The binder covered a patch of the iron-sulfur cluster assembly protein CyaY from Mannheimia succiniciproducens made mostly of strands and nearby loops, where acidic, polar and basic side chains lay close together. The binder was an antibody Fv. Its heavy and light chain residues are marked HC and LC and numbered sequentially along each chain, and unmarked residues belong to the target. All structures and binding outcomes here were computed rather than measured.

Target sequence: MNIAEFHQNIDQIWDSIEEQLENQDIDADCERQGAVFTITFENRTQIVINKQEPLLELWLASKLGGFHFSYKNGDWLNYEGKRFWDCLAQACAAHGEEVSFA

Starting design: VH: QVQLQESGPGLVKPSQTLSLTCSFSGFSLTNPDVAIGWIRQPSGKGLEWLAHILGSGRIFYNPSLKSRLTISKDTSKNQVSLKITSVTAADTAVYFCARENLLINGLDSWGQGTLVTVSS VL: DIQMTQSTSSLSASVGDRVTITCRASQSINGDLNWYQQKPGKAVKLLIYWAKNLYSGVPSRFSGSGSGTDYTLTISSLQQEDFATYFCQQTKGSAVTFGQGTKLEIK

This is the structural model for those sequences.
């Protein structure tokens, strides 16, 4: 995956997050600032997702801790083989919102 | 170095509007990971949360006081303002502004506070 | 709103003592609880976030524990600079609430 593909892929993920949160009526605000995508919940807690361009990694930080994902065989996977979308759903639940990501 | 400083009128008459300003340095409200909160403490009493404003502009008020509160920001001046309408002696307190680190949900930097007395 | 109760308003202790301060929520807050230290004339300091996590720069003699509705702050060996008022704060709800405070005084 080259740098252009990296940004395009993650931008589509960010678009999908916003769409799926809205479609499920989740009370959360999304904000993009450079390489950082931030989800703020009603209790002012946050999930932060950022692009780590030098590593071609997608990083997820929440109250469950930090997770780092690499693109492998069409999926973003951490070192344990967990999918980004599953980790994001778990993080949202920890922040008080049940969300199903496709 | 993160610093916050409150400024206010010191003395306000009952029924008037109390206006407070938080001036801060060492961070910016353009950062999505921070917010400014206002907290007050009547003499010899506990802390009461008043309001938060995020860099995004999202606002949260204490529901018991919401009808009397207005919070706003001026990002270019690194300032946040709070107004409290129709004040009474019950609004006499030390008023603090503080930065909330939204990544840990903690008020990790506080001003020294400013005393406001409501007296006729 | 979630109410926070610190049932002990003041404690007397000596340097070197192990001190425990308690805080109870009116409903389960799932560890969404912070501890703060307040001294006269000084800025309030964050000590513990999410019940158990030590904030950067806070001495390791401070620790937090608890779950559900019941939480504690522990100072394992009290130092002269630890005489202060301590507040808990819940962050589970959109409305922030604090405990009434526990003043720790020199014996």
């Amino acid at each position: 995956m080259n740098i252009a593909e990296f940004h395009q892929n993650i931008d589509q993920i960010w678009d999908s997050i916003e769409e799926q949160l809205e479609n499920q009526d989740i009370d959360a605000d999304c904000e993009r600032q450079g390489a950082v995508f931030t989800i703020t919940f009603e209790n002012r807690t946050q999930i932060v997702i950022n692009k780590q361009e030098p590593l071609l990694e997608l990083w997820l930080a929440s109250k469950l801790g930090g997770f780092h994902f690499s693109y492998k065989n069409g999926d973003w996977l951490n070192y344990e083989g967990k999918r980004f979308w599953d980790c994001l759903a778990q993080a949202c639940a920890a922040h008080g919102e049940e969300v199903s990501f496709a | 170095q993160v610093q916050l400083q409150e400024s206010g009128p010191g003395l306000v008459k009952p029924s008037q509007t109390l206006s407070l300003t938080c001036s801060f340095s060492g961070f910016s409200l353009t950062n999505p990971d921070v917010a400014i909160g206002w907290i007050r403490q009547p003499s010899g009493k506990g802390l009461e949360w008043l309001a938060h404003i995020l860099g995004s502009g999202r606002i949260f008020y204490n529901p018991s006081l919401k009808s009397r509160l207005t919070i706003s920001k001026d990002t270019s001046k690194n300032q946040v303002s709070l107004k409290i309408t129709s004040v009474t002696a019950a609004d006499t307190a030390v008023y603090f502004c503080a930065r909330e680190n939204l990544l840990i949900n903690g008020l990790d930097s506080w001003g020294q506070g400013t005393l406001v007395t409501v007296s006729s | 709103d979630i109410q926070m109760t610190q049932s002990t308003s003041s404690l007397s202790a000596s340097v070197g003592d192990r001190v425990t301060i308690t805080c109870r929520a009116s409903q389960s807050i799932n560890g969404d609880l912070n501890w703060y230290q307040q001294k006269p004339g000084k800025a309030v300091k964050l000590l513990i976030y999410w019940a158990k996590n030590l904030y950067s720069g806070v001495p390791s003699r401070f620790s937090g524990s608890g779950s559900g509705t019941d939480y504690t702050l522990t100072i394992s060996s009290l130092q002269q600079e630890d005489f202060a008022t301590y507040f808990c704060q819940q962050t589970k709800g959109s409305a922030v609430t604090f405990g009434q405070g526990t003043k720790l005084e020199i014996k």

Each candidate was compared with the template, meaning the best design up to that point.

## Candidate 1

If HC D33->N was introduced, binding was predicted to improve greatly. The aspartate in CDR-H1 had only grazed T38, Q46 and V48, whereas the asparagine hydrogen-bonded to Q46. A neutral amide probably suited this uncharged stretch of strand better than a carboxylate. This candidate became the template.

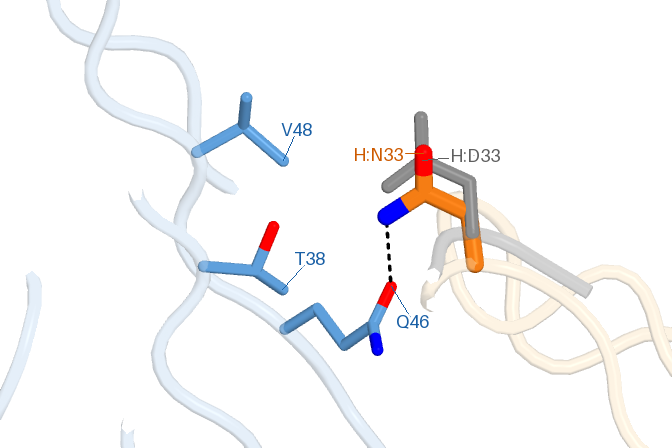
HC D33->N near T38, Q46 and V48, with the old side chain gray, the new one orange and target residues blue. Each close-up shows one of several predicted models, with close polar atoms joined by dashes; some don't hold up in repeat predictions, and the text doesn't count them.

## Candidate 2

Adding HC F60->D was expected to make binding far weaker. The phenylalanine in CDR-H2 had rested against E42 and R44, and the variant could not be placed reliably. In this template, the swap may have cost packing while crowding negative charge near E42 and HC E100. It was not kept.

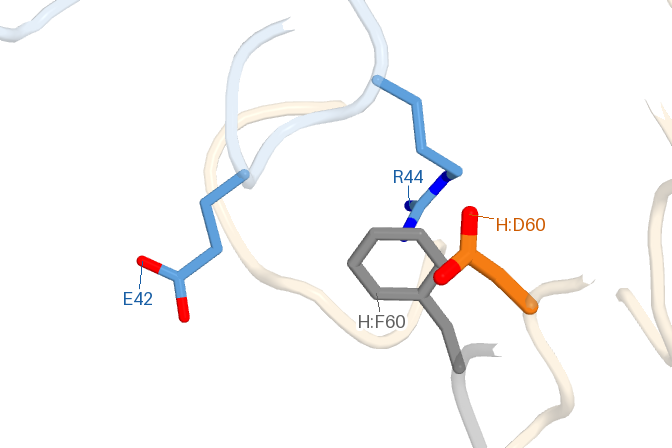
HC F60->D beside E42 and R44.

## Candidate 3

Per the model, LC S94->K probably left recognition of the target intact. The lysine in CDR-L3 preserved serine's contact with E42 and backbone hydrogen bond to R44, and added a salt bridge to E42. LC G93 also gained a backbone bond to R44. However, the HC E100 salt bridge to R44 and the HC P32 contact with Q33 disappeared, perhaps cancelling the gains. The template was unchanged.

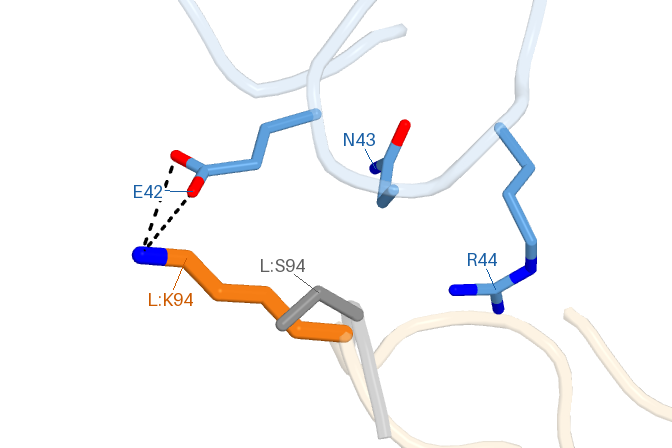
LC S94->K with E42, N43 and R44.

## Candidate 4

The binder with HC S56->M + LC T91->N was a stronger predicted hit than the template. In CDR-H2, methionine lay against D29 and E31, where serine had only brushed E31. In CDR-L3, asparagine traded a faint contact with N43 for a hydrogen bond to R44, although LC K92 lost its backbone bond to N43. Either swap could have supplied the gain, and both were carried forward.

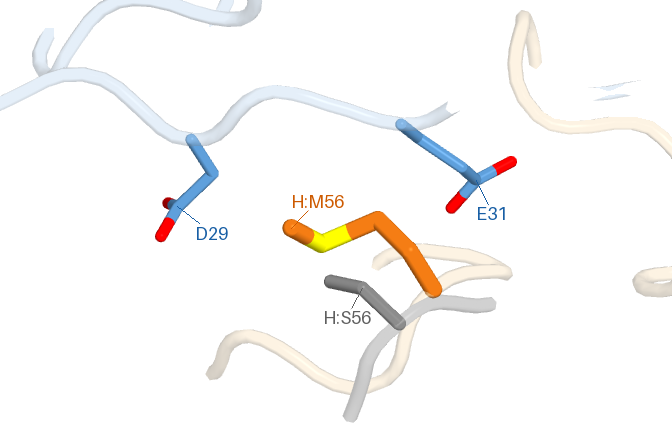
HC S56->M next to D29 and E31.

## Candidate 5

If HC M56->T + HC E100->K was introduced, predicted binding weakened sharply. No dependable pose emerged. The methionine had covered D29 and E31, and the CDR-H3 glutamate had paired with R44. Placing lysine beside that arginine was plausibly repulsive, though its effect was not isolated. Neither swap was retained.

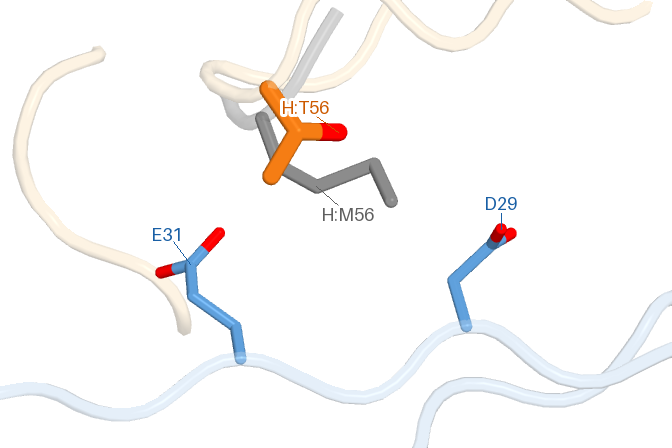
HC M56->T near D29 and E31, overlaid on the template's pose.

## Candidate 6

Adding HC H52->D made modelled binding much weaker. The CDR-H2 histidine had leaned on R44, and the aspartate formed a salt bridge with it instead. Because HC E100 already paired with R44, another carboxylate may have cost more in desolvation and repulsion than it returned. The template stood.

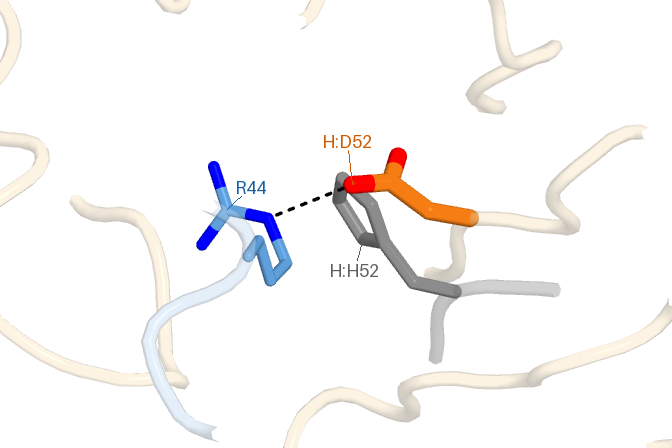
HC H52->D beside R44.

## Candidate 7

Per the model, HC R58->Y + LC W50->D probably impaired recognition severely. The swaps removed the CDR-H2 arginine that bridged to D27 and D29 and the CDR-L2 tryptophan that lay against K63. Either loss could have mattered, but the variant's position was too uncertain to define new contacts. It was set aside.

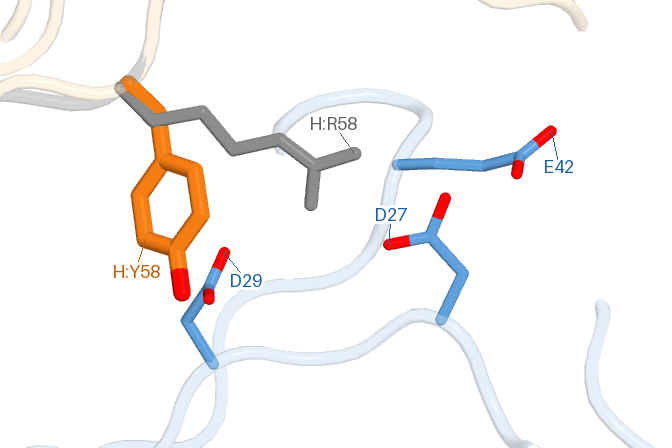
HC R58->Y with D27, D29 and E42, overlaid on the template's pose.

## Candidate 8

The binder with HC H52->G was a weaker predicted hit than the template. Glycine made no lasting target contact where histidine had met R44. Together with the aspartate result, this suggested that the ring provided useful packing against the arginine. The histidine stayed.

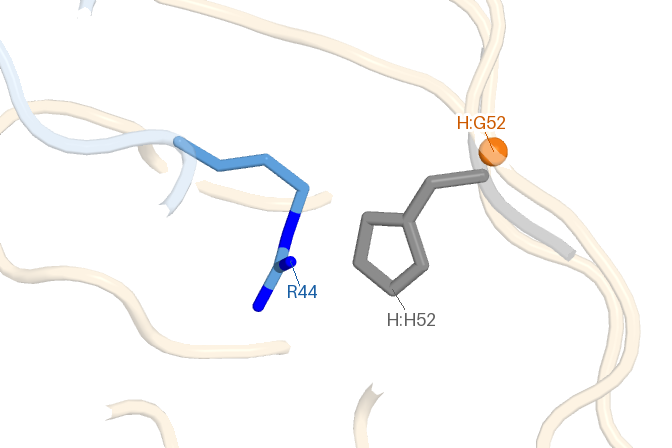
HC H52->G near R44.

## Candidate 9

If HC L102->I + HC N105->Y + LC W50->Y + LC G93->Y was introduced, computed binding fell steeply. In the template, HC L102 had contacted R44 and Q46, HC N105 had met T45, LC W50 had flanked K63, and LC G93 had skimmed N43 and R44. Tyrosines replacing small residues may have crowded the interface, but no reliable pose was available to confirm this. The swaps were dropped.

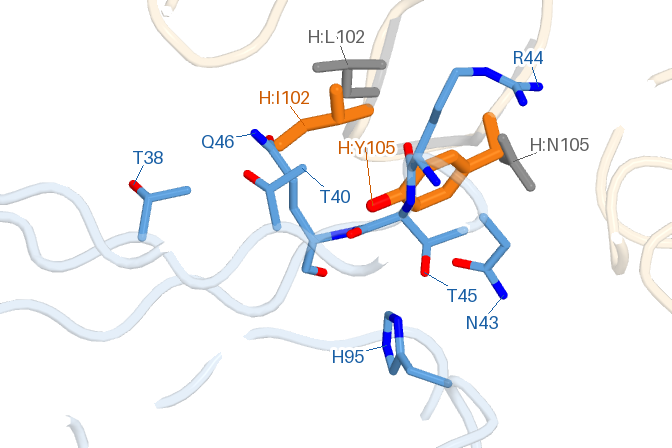
HC N105->Y + HC L102->I near T38, T40, N43, R44, T45 and Q46, overlaid on the template's pose.

## Candidate 10

Adding HC N33->D + HC A35->G + HC F60->D + LC G31->D was expected to weaken binding greatly. The variant's placement was unresolved. HC A35 and LC G31 had made no consistent target contact, while the other swaps removed the amide bonded to Q46 and the ring against E42 and R44. Aspartate had been unfavorable at each of those two positions before, making them the likelier causes. The template was retained.

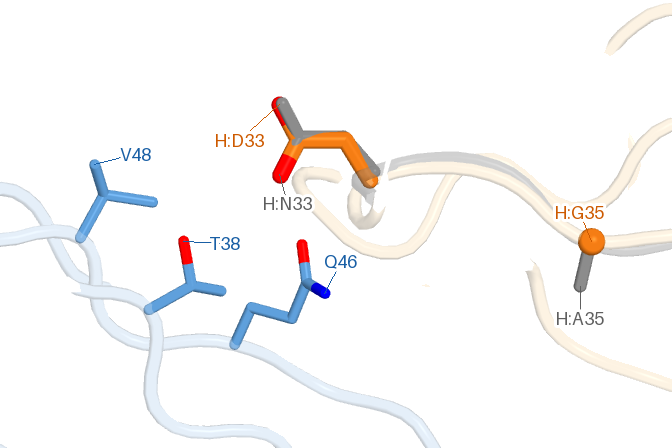
HC N33->D + HC A35->G with T38, Q46 and V48, overlaid on the template's pose.

## Candidate 11

Per the model, HC H52->Y + HC R58->N + HC L102->N + LC V96->L probably damaged recognition badly. HC H52, HC L102 and, marginally, LC V96 had all bordered R44, while HC R58 had paired with D27 and D29. Reshaping the surroundings of R44 while removing that charge may have been too disruptive, though new contacts could not be assigned. Nothing was carried forward.

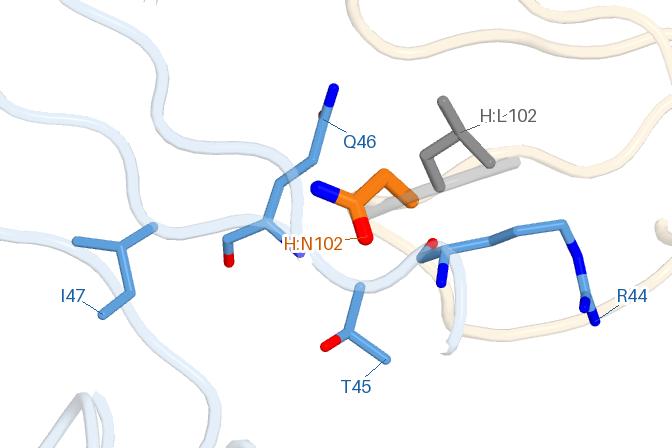
HC L102->N near R44, T45, Q46 and I47, overlaid on the template's pose.

## Candidate 12

The binder with HC T30->N was a predicted hit comparable to the template. A glancing contact between this CDR-H1 position and Q33 became a backbone hydrogen bond. Such a bond needs no particular side chain, which may explain the indifference. The threonine remained.

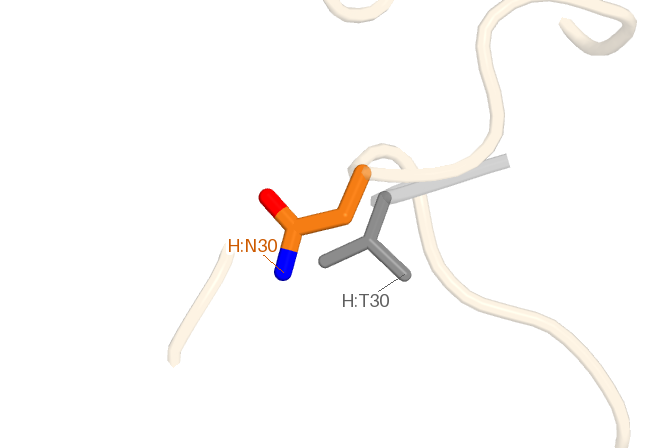
HC T30->N, with no target residue close enough to be drawn.

## Candidate 13

If HC E100->D + HC L103->N + LC W50->D + LC N91->K was introduced, binding was predicted to weaken drastically. The swaps shortened the acid paired with R44, replaced a leucine lightly touching Q46 and V48, removed the ring against K63, and put a positive charge where an amide had bonded to R44. Without a trustworthy pose, their effects could not be separated. The template stood.

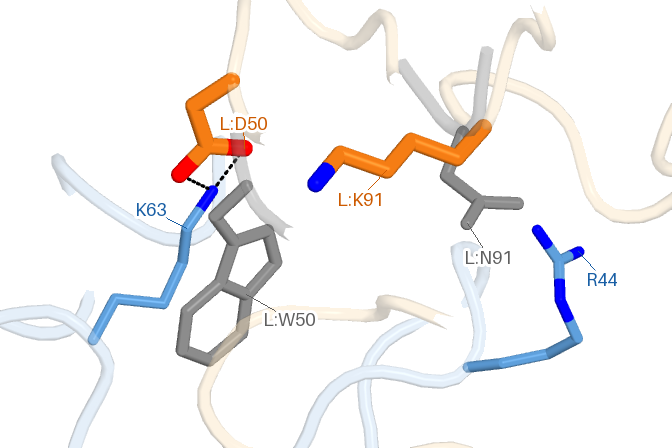
LC N91->K + LC W50->D with R44 and K63.

## Candidate 14

Adding HC P32->V was expected to make binding tighter. Proline in CDR-H1 had sat against Q33, whereas valine settled against E31 and T38 and kept the backbone hydrogen bond to Q46. The branched side chain, or release from proline's backbone constraint, probably improved the fit to the strands. This candidate became the template.

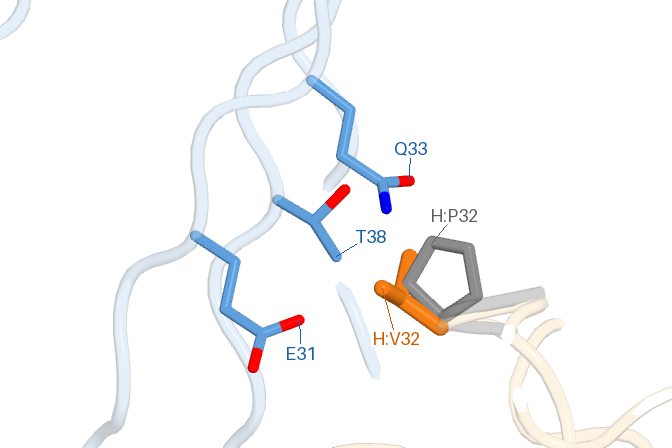
HC P32->V among E31, Q33 and T38.

## Candidate 15

Per the model, HC M56->S probably impaired recognition. Methionine's contact with D29 and E31 shrank to a slight touch on E31. This lone reversal indicated that the longer side chain helped in this template, presumably by covering more surface. The swap was not adopted.

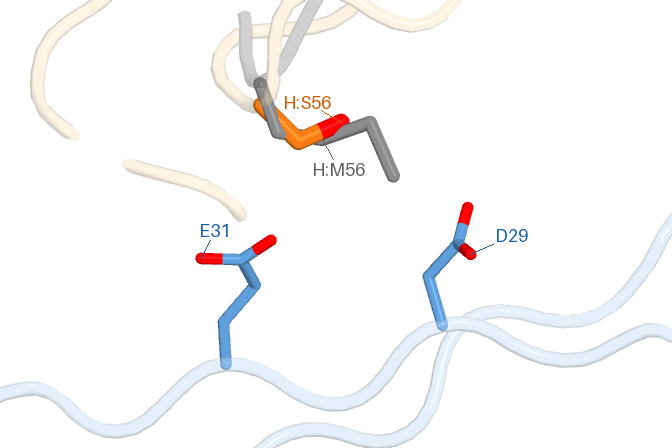
HC M56->S beside D29 and E31.

## Candidate 16

The binder with HC M56->S + HC F60->D + HC E100->N + LC S94->K was a stronger predicted hit than the template. HC D60 took over the salt bridge to R44, which HC N100 now scarcely reached. HC S56 lay against E31, and LC K94 preserved the contacts with E42 and R44. HC R58 left D27 and D29 to hydrogen-bond with the backbone of F41 and E42, HC N33 gained a bond to T38, and HC L102 lost contact with R44.

Three of these swaps had been harmful or neutral alone. Removing the charge of HC E100 may have allowed an acid at HC position 60, although no variant isolated that pairing. All four entered the template.

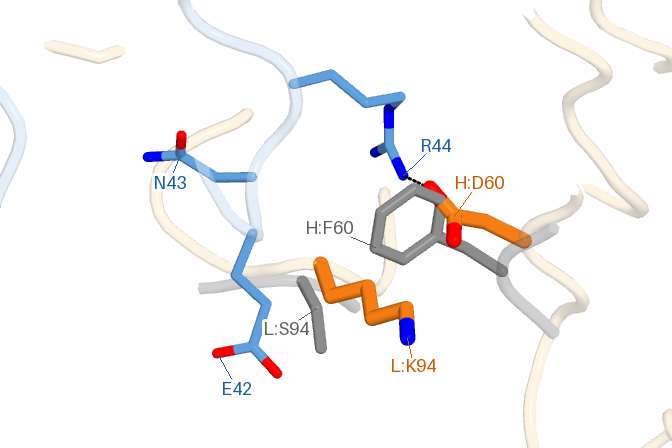
LC S94->K + HC F60->D around E42, N43 and R44.

## Candidate 17

If HC N33->S was introduced, predicted binding stayed about the same. Serine kept the hydrogen bond to Q46 but not to T38, and HC S56 lost its contact with E31. A neutral partner for Q46 therefore seemed to be the main need at this position. The asparagine was retained.

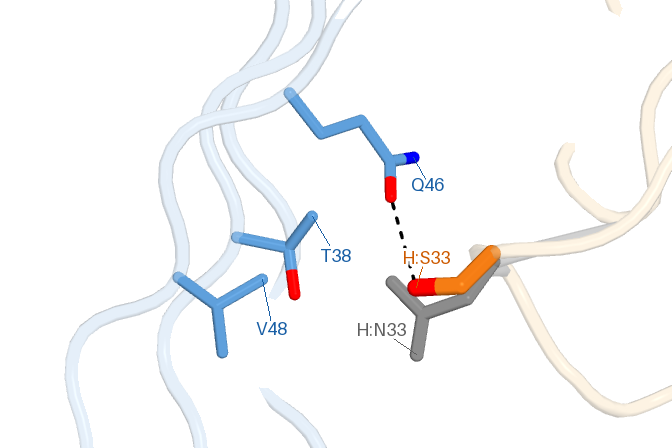
HC N33->S near T38, Q46 and V48.

## Candidate 18

Adding HC R58->K + HC D60->I + HC N100->D + HC L103->Y made modelled binding weaker. HC K58 formed salt bridges with D29 and E42 in place of arginine's bonds to the target backbone, and HC Y103 met V48 as leucine had. HC I60 rested against R44, but HC D100 made no steady contact to replace the lost salt bridge.

HC N105 shifted its hydrogen bond from the backbone of N43 to that of R44, LC N91 regained a bond to R44, and HC L54 lost contact with it. Leaving R44 without an acidic partner was one plausible cause of the decline. The swaps were not kept.

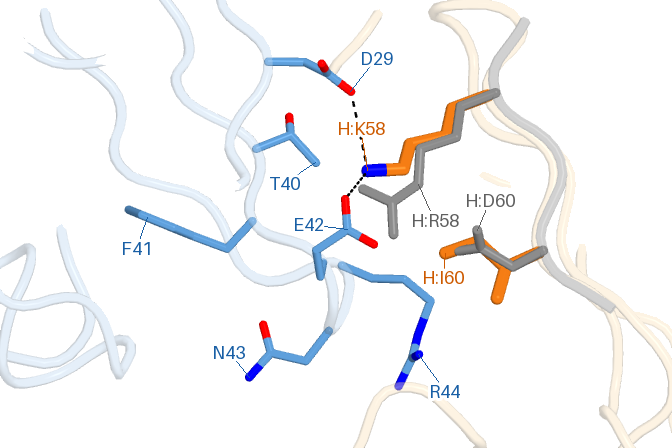
HC R58->K + HC D60->I with D29, T40, F41, E42, N43 and R44.

## The resulting design

Candidate 16 was the best overall and was predicted to bind far better than the starting design, with a confidently modelled interface. It differed from the start by HC P32->V + HC D33->N + HC F60->D + HC E100->N + LC T91->N + LC S94->K.

Final sequence: VH: QVQLQESGPGLVKPSQTLSLTCSFSGFSLTNVNVAIGWIRQPSGKGLEWLAHILGSGRIDYNPSLKSRLTISKDTSKNQVSLKITSVTAADTAVYFCARNNLLINGLDSWGQGTLVTVSS VL: DIQMTQSTSSLSASVGDRVTITCRASQSINGDLNWYQQKPGKAVKLLIYWAKNLYSGVPSRFSGSGSGTDYTLTISSLQQEDFATYFCQQNKGKAVTFGQGTKLEIK

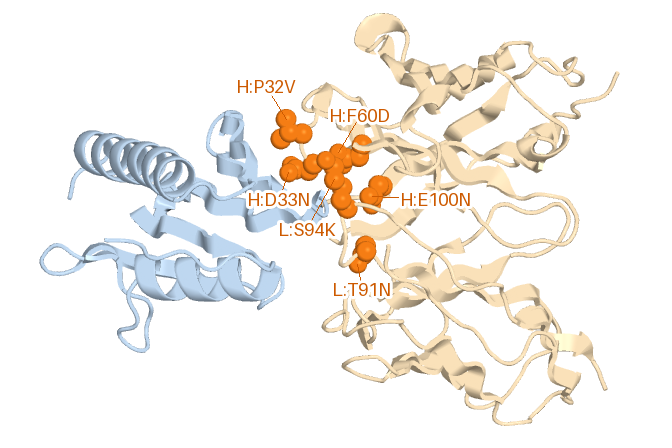
The whole final complex, with the target pale blue, the binder pale orange and side chains that differ from the start as orange spheres.

The predictions favored an interface centered on R44, with HC H52 and HC L54 packed against it and a single acidic partner nearby, HC D60 in the best design. Along the strands, they favored valine at HC position 32 and a neutral hydrogen-bonding residue, asparagine or serine, at HC position 33 facing Q46. HC L102 and HC L103 supplied nonpolar contact with Q46 and V48.

HC R58, HC N105, LC K92 and LC K94 held the segment from F41 to T45, while aromatic LC W50 and acidic LC D32 flanked K63, although no single swap established a benefit for any of these. HC positions 30 and 33 and LC position 94 tolerated alternative polar side chains, and methionine at HC position 56 helped in one template but was absent from the best.

The predictions disfavored an acid at HC position 33, loss of the histidine at HC position 52 and a second acid beside R44. Combinations that put lysine at HC position 100 or LC position 91, or that replaced HC R58 or LC W50, also fared poorly. Charges around R44 were best judged together, since a swap that failed alone became part of the most favored design.